The surface this nanobody covers is a patchwork of helices, strands and loops, with greasy side chains in the middle of the footprint and charged ones around it. It belongs to a probable nicotinate-nucleotide adenylyltransferase from Clostridia. All structures and outcomes here come from computation, not experiment.

Target sequence: MRLGIYGGTFSPPHSGHVNAARSFAEAMRLDKLLIIPTFIPPHKEFREEASCEERLEMCRLAFRDIPVAEVSDIEIKRGGKSYTYETLEELSKSGDDLYFLIGTDMLLSFDRWKNPERILDLCTLCYVRRESDRELNGEIAAKISEYREKYGREPQKIDHTVTEISSSEIRRLLTNDSDCASVLPSEVLGYIKKRGLYK

Starting nanobody: QVQLVESGGGLVQPRGSLRLSCAASGFEIKYFEASWYRQAPGKEREMVSTISKRGNKTNYSDSVKGRFTISRDNAKNTVYLHMNSLKPEDTAVYYCNAENPLSRPWGQGTQVTVSS

Predicted structure:
Amino acid sequence: MRLGIYGGTFSPPHSGHVNAARSFAEAMRLDKLLIIPTFIPPHKEFREEASCEERLEMCRLAFRDIPVAEVSDIEIKRGGKSYTYETLEELSKSGDDLYFLIGTDMLLSFDRWKNPERILDLCTLCYVRRESDRELNGEIAAKISEYREKYGREPQKIDHTVTEISSSEIRRLLTNDSDCASVLPSEVLGYIKKRGLYK
Amino acid sequence: QVQLVESGGGLVQPRGSLRLSCAASGFEIKYFEASWYRQAPGKEREMVSTISKRGNKTNYSDSVKGRFTISRDNAKNTVYLHMNSLKPEDTAVYYCNAENPLSRPWGQGTQVTVSS
């Protein structure tokens, strides 16, 4: 089975995440796509912007129109510090062909992750541009070449329309009661308003 | 492994200035949006300022606009908050954060106290 993995904070998940996930599933002909929100421990001095359970629910709403997508609480259930290679090792036990999607921002720092060689052994690493940033094209090409030379594996580009949006910008818009309908799935926005998130 | 450490806080007189630093280790902060937040005693955390990964887009809360400036020095893996014209209501613990999509790390904070 061709199993995709898309991890993130998803606070909130937005149209850019959904577009990336859809393009990933189509390009890699995925049979299943796991959306894996990260565990974020409560900060003892801050009220959480959105709980782990709220982020899981927002992801279920955001990705509902991608037929192969399923939200997994594997990292949230594990709790504590969670490394990507541990999640991939657990998922690899099924014998499925694993495809792991990250943004270019994470691709550029991938060699600083815990056990990057192990991650590349366990899966096909895929990447997507989630914003227009022509200044990074040279760095991306250099990192792709470095990973090919160092690890014998070339990350695969997922082509899609770049959407210039970030969760932090969306949270600022929500704090100011600004219109977010063009950047959030309508059911996610409805859930945010119902729960009073990001005020 | 991923860590942010704030520094540069202290006691300052009204209308004084401070520069806060946020040093990243375990990742390259230049690839992520960075933010400063603050929390005064008995109050909820509030956003102070944000800076895009390229540094070409900044945002400020209304309470600090015109007085505070966020900047980044990507060669030093560091984000700054330059605070001018400080007021007693700026007294808070200041935290930096990065929008690393897998973790969103926070620092432990640095205290800024503006005498009344």

Residues are numbered sequentially along each chain, not by an antibody scheme. At the start, the binder's CDR3 loop reaches the target's Thr9, Met106 and Trp113, with CDR1, CDR2 and the framework touching down nearby. Each design mutates the running best, initially this starting sequence.

## Design 1

N59T + E99Y + N100D probably leaves the binder holding the target less tightly, as modelled. In CDR3, Glu99 gives up the charge that pairs with the target's Arg171, and Asn100 turns acidic beside the target's greasy Met106. Either could matter more than CDR2's Asn59, which only grazes the target's Arg172. The variant has no reliable pose, and the start stays.

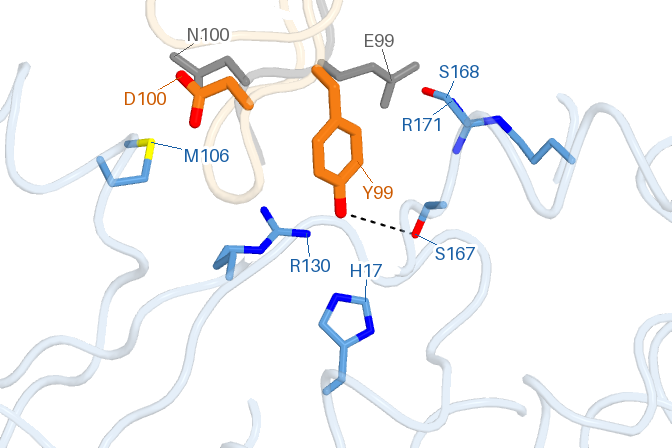
E99Y + N100D near the target's Met106, Ser168 and Arg171, with old side chains gray, new ones orange and target residues blue. In every panel, a dashed line is a polar contact in that particular model; the text counts only contacts that most of the models share.

## Design 2

According to the prediction, the R54Q + N100S variant binds worse than the running best. Glutamine cannot replace the salt bridge from CDR2's Arg54 to the target's Asp133, and serine offers less than Asn100 to the target's Met106. With no dependable pose to inspect, the cause stays open and both mutations are dropped.

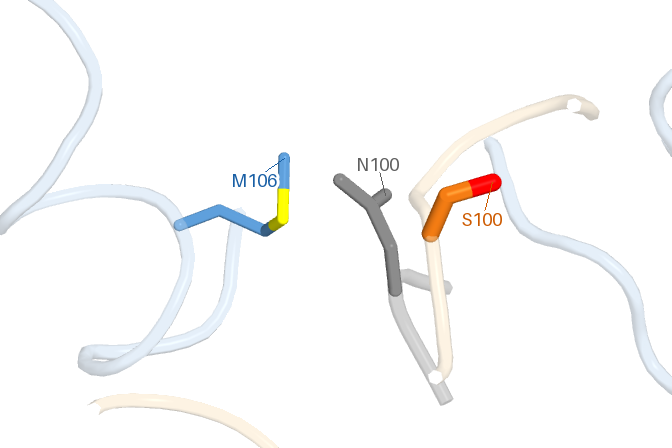
N100S, laid onto the earlier pose, beside the target's Met106.

## Design 3

Once Y31K + K53Q is in place, the binder is expected to bind more loosely. CDR1's Tyr31 rests on the target's Asp105 and Leu108 and hydrogen-bonds to its Glu139, while CDR2's Lys53 pairs with the target's Glu131. Removing both a flat ring and a charge pair may be too much. No convincing pose emerges, and the start remains the running best.

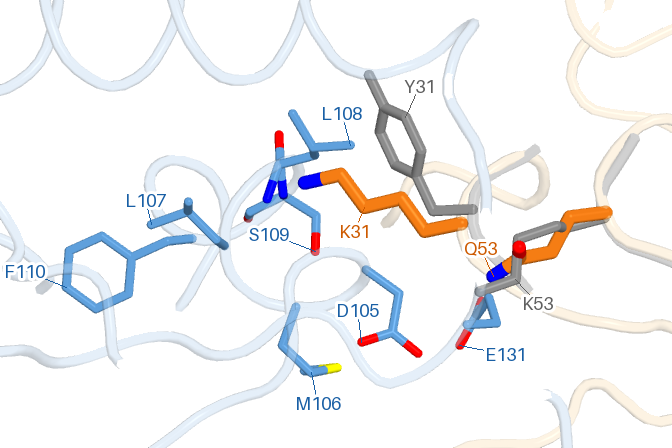
Y31K + K53Q, laid onto the earlier pose, near the target's Asp105, Leu108 and Glu131.

## Design 4

For the L102F + S103T variant, the predicted strength of binding grows. Leu102 in CDR3 sits against the target's Gly7, Met106 and Trp113. Phenylalanine keeps those partners, reaches the target's Thr38 and Phe100, and adds a hydrogen bond from its backbone to Thr38. Binder position 103 only brushes the target's Thr9 either way. Fuller packing is a plausible explanation, though the mutations are not separated. Both carry forward.

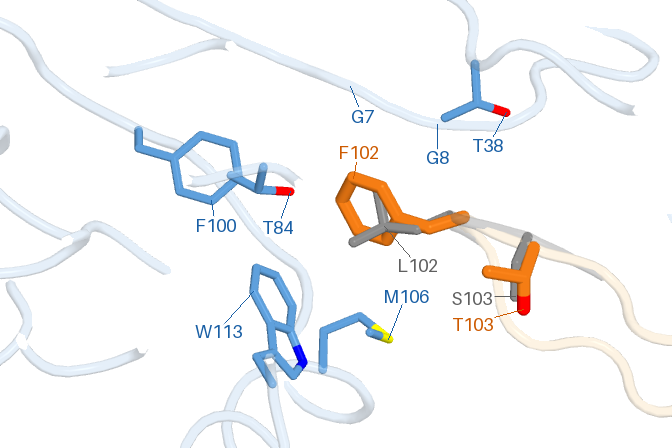
L102F + S103T with the target's Gly7, Thr38, Phe100, Met106 and Trp113.

## Design 5

E99R + P101F probably leaves the binder gripping far less tightly, by the prediction. Arginine puts a positive charge where Glu99 pairs with the target's Arg171. Phenylalanine adds bulk where the compact Pro101 touches the target's Met106 and bonds backbone to backbone with its Thr9. Repulsion and crowding are both plausible, but there is no trustworthy pose to check. Design 4 stays.

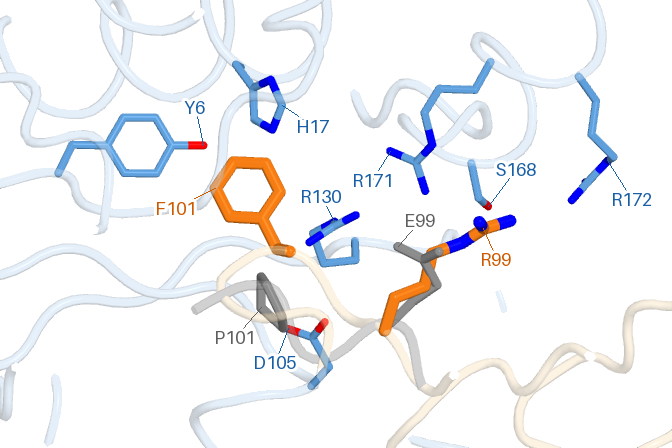
E99R + P101F, laid onto the earlier pose, near the target's His17, Arg130 and Arg171.

## Design 6

The prediction has the Y31E + R104N variant binding far worse than the running best. Tyr31, now lying on the target's Leu108 and Ser109, becomes an acid that seems ill suited to a leucine surface. CDR3's Arg104 loses the charge for its salt bridge to the target's Glu49. The variant finds no reliable pose and is set aside.

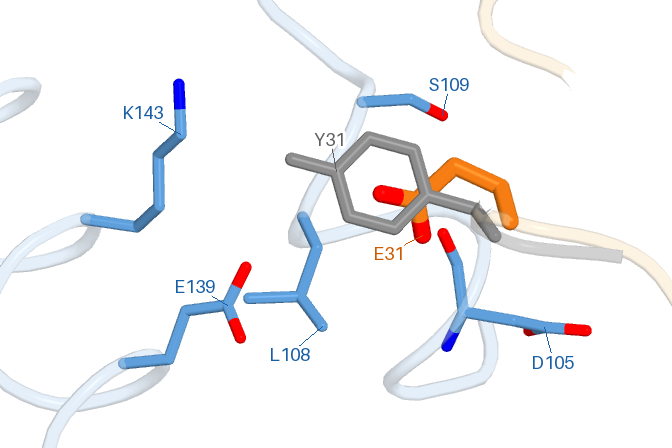
Y31E, laid onto the earlier pose, near the target's Asp105, Leu108 and Ser109.

## Design 7

With Y31H + T50M + P101E, the binder is predicted to bind more tightly. Glu101 keeps proline's contacts with the target's Thr9 and Met106, and adds a hydrogen bond to the target's Gly103 backbone and a salt bridge to its Arg130. His31 still covers the target's Leu108 and Ser109, and Met50 in CDR2 leans on its Arg172 as threonine did.

Elsewhere, the binder's Lys53 gains a salt bridge to the target's Asp105, while its Glu33 loses one to Arg172. The new polar contacts at position 101 are the most visible gain, but credit cannot be divided. This becomes the running best.

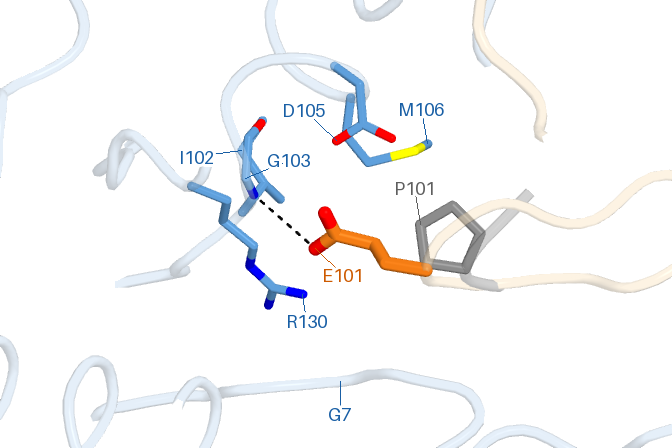
P101E with the target's Gly103, Met106 and Arg130.

## Design 8

For N100S + E101T, predicted binding strength shrinks sharply. Thr101 keeps the backbone bond to the target's Thr9 but loses its Gly103, Met106 and Arg130. Ser100 only skims the target's Met106, and the whole pose shifts. The smaller side chains apparently fail to seat the loop, so design 7 stays.

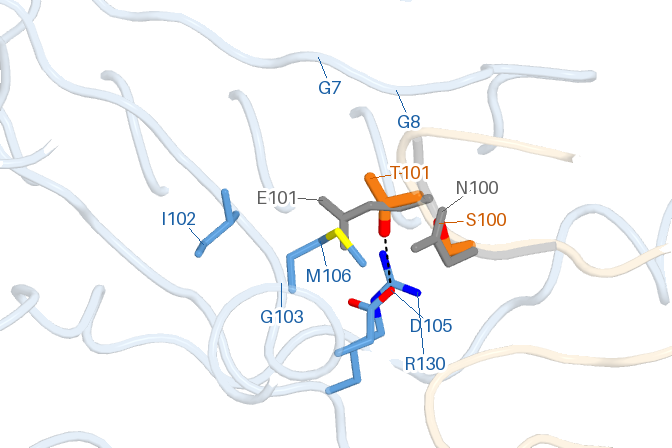
N100S + E101T near the target's Gly103, Met106 and Arg130.

## Design 9

R54H + N100F + E101Y probably leaves the binder much less tightly bound, as computed. Histidine is unlikely to keep Arg54's salt bridge to the target's Asp133. Two large rings also replace the polar CDR3 residues beside the target's Met106, perhaps overcrowding the site and certainly removing the acid that faces its Arg130. No credible pose results, and nothing is kept.

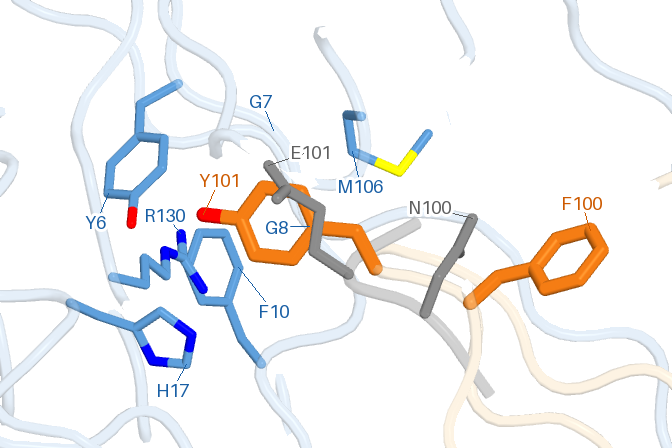
N100F + E101Y, laid onto the earlier pose, near the target's Gly7, Met106 and Arg130.

## Design 10

According to the prediction, E101D + R104N binds far worse than the running best. Aspartate has glutamate's charge but is one carbon shorter, and it retains only the backbone bond to the target's Thr9. Asn104 loses the salt bridge to the target's Glu49 and merely grazes its Ile40. Charge without reach seems insufficient at position 101, although either mutation could drive the drop. Design 7 stays.

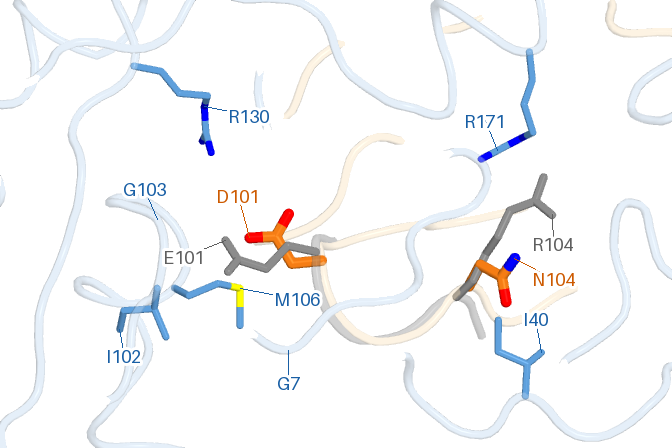
E101D + R104N near the target's Ile40, Gly103, Arg130 and Arg171.

## Design 11

Once M50T + F102L is introduced, the binder is predicted to bind about as before. Thr50 has no lasting contact with the target's Arg172. Leu102 loses the target's Phe100 and Ile102, yet keeps its Gly7, Thr38, Met106 and Trp113, along with the backbone hydrogen bond. Leucine appears to do most of the ring's job here, which tempers the packing explanation for design 4. The running best is unchanged.

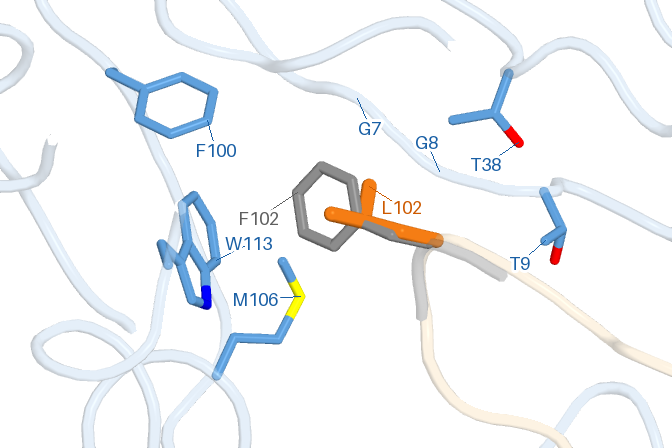
F102L with the target's Gly7, Thr38, Phe100, Met106 and Trp113.

## Design 12

For the F102L + R104Y variant, the expected strength of binding shrinks. Leu102 still touches the target's Thr38, Met106 and Trp113, though not its Gly7. Tyr104 settles against the target's Thr9 and Ile40 but cannot form the salt bridge to its Glu49. Since design 11 tolerates the leucine, losing the arginine is the likelier cause. Design 7 stays.

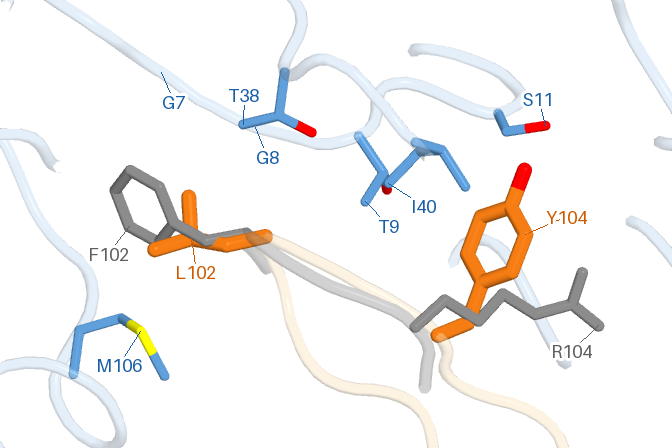
F102L + R104Y near the target's Thr9, Thr38, Ile40 and Met106.

## Design 13

N100G + E101M + F102Y probably leaves the binder far less tightly attached, as modelled. Glycine strips away the side chain resting on the target's Met106, methionine cannot pair with its Arg130, and tyrosine brings a hydroxyl into a largely greasy pocket. Without a reliable pose these remain guesses, and all three mutations are discarded.

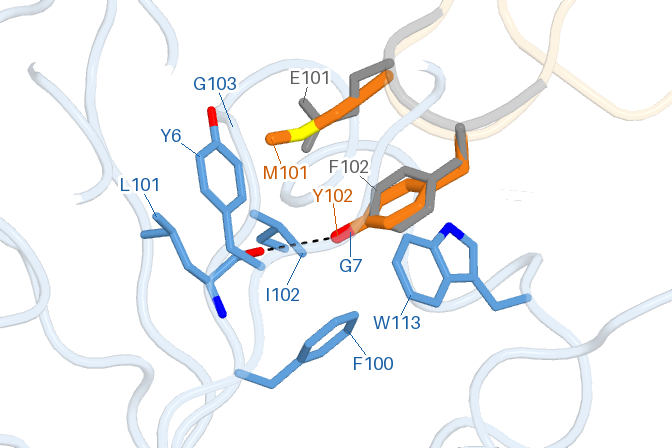
E101M + F102Y near the target's Gly7, Phe100, Gly103 and Trp113.

## Design 14

According to the prediction, the H31F + M50T variant binds better than the running best. Phe31 covers the target's Leu108 and Ser109 as histidine did, and Thr50 touches its Arg172. The binder's Glu33 regains a salt bridge to Arg172, while its Arg54 loses the one to Asp133.

The contacts do not clearly explain the gain. A greasier ring may suit the leucine better, and M50T brings no improvement when paired with F102L in design 11. Both mutations carry forward.

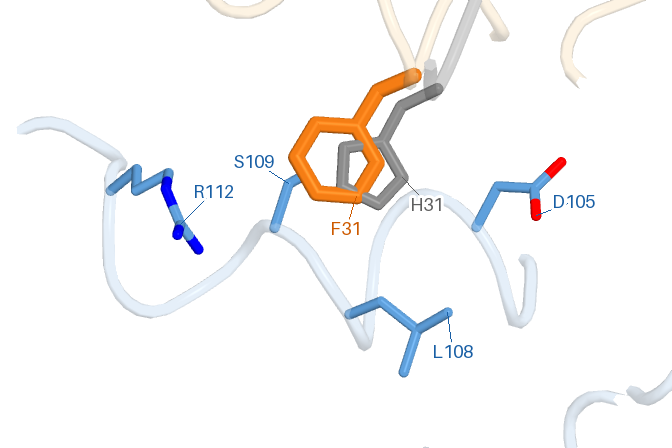
H31F with the target's Leu108, Ser109 and Arg112.

## Design 15

With K53E + F102Q + R104H, the binder is expected to bind much more loosely. Reversing the charge at binder position 53 breaks the salt bridge to the target's Asp105. Gln102 hydrogen-bonds to the target's Gly7 backbone, but of the ring's packing only Met106 remains. His104 touches the target's Ile40 and loses its Glu49. The new contacts seem a poor trade for the pocket and charge pairs, so design 14 stays.

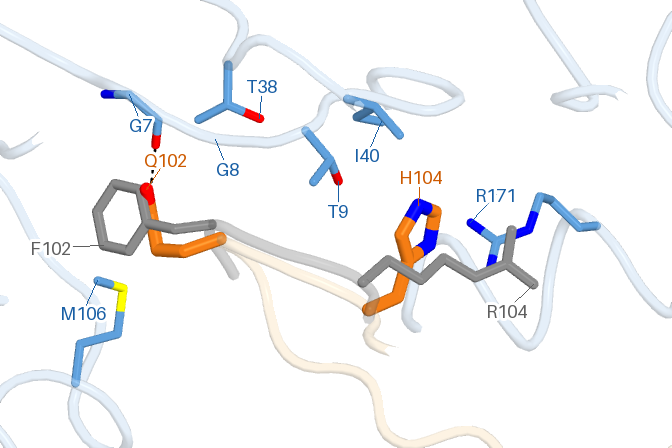
F102Q + R104H near the target's Gly7, Thr38, Ile40 and Met106.

## Design 16

For F31Y + N100G, computed binding strength shrinks. Tyr31 keeps the target's Leu108 and exchanges its Ser109 for Asp105, while Gly100 loses steady contact with the target's Met106. The missing side chain looks like the larger loss, though the added hydroxyl may contribute. Neither mutation is kept.

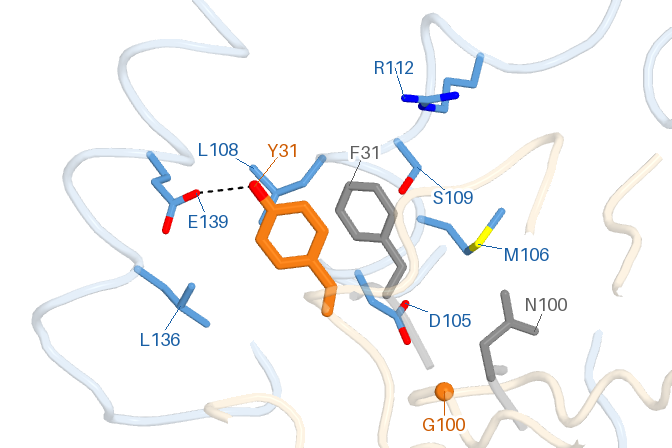
F31Y + N100G near the target's Asp105, Met106, Leu108 and Ser109.

## Design 17

F102S + R104N probably leaves the binder holding on far less tightly, by the prediction. Ser102 touches only the target's Met106, leaving the rest of the pocket unfilled, and Asn104 again forfeits the salt bridge to its Glu49. The binder's Asn100 and Glu101 also lose contacts, suggesting that the loop loosens as a unit. The running best is unchanged.

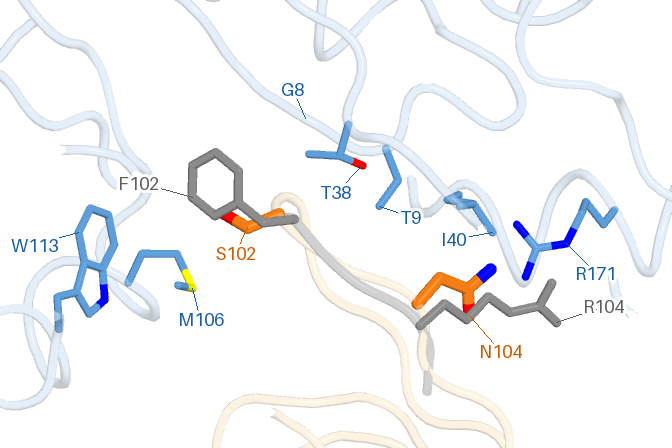
F102S + R104N near the target's Thr38, Ile40, Met106 and Trp113.

## What the target wants

Design 14 is the overall best. It differs from the start by Y31F + P101E + L102F + S103T and is predicted to bind far better, with a moderately confident interface.

Final sequence: QVQLVESGGGLVQPRGSLRLSCAASGFEIKFFEASWYRQAPGKEREMVSTISKRGNKTNYSDSVKGRFTISRDNAKNTVYLHMNSLKPEDTAVYYCNAENEFTRPWGQGTQVTVSS

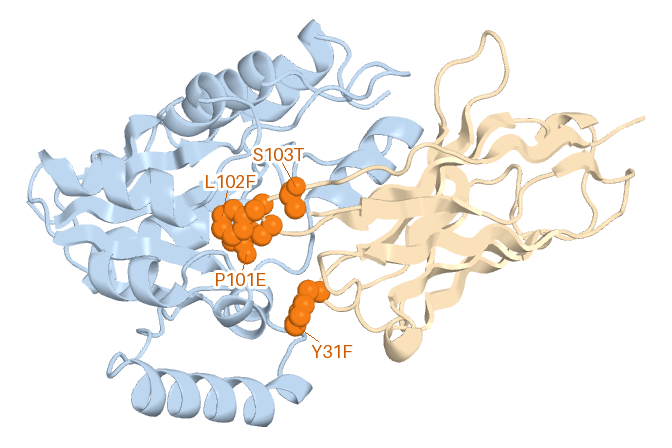
The final complex, with the target pale blue, the binder pale orange and the side chains that differ from the start as orange spheres.

Because mutations always come in groups, preferences at single positions are inferences. The predictions favor a binder built around CDR3, with phenylalanine or leucine at position 102 filling the pocket by the target's Gly7, Thr38, Met106 and Trp113. Glutamate suits binder position 101, where it reaches the target's Gly103 backbone, although its salt bridge to Arg130 is absent from the final model. Asparagine suits position 100, since every design that replaces it fares worse.

Around that core, the predictions favor an uncharged ring at binder position 31 over the target's Leu108, and complementary charges: the binder's Glu99 with the target's Arg171, Lys53 with Asp105, and Arg104 with Glu49. Binder position 50 appears tolerant, and Arg54's salt bridge seems dispensable. The changes to avoid, on this evidence, are polar side chains at binder position 102, bulky rings at 100 or 101, a shorter substitute for Glu101, and removing or reversing the charges at 53, 99 and 104.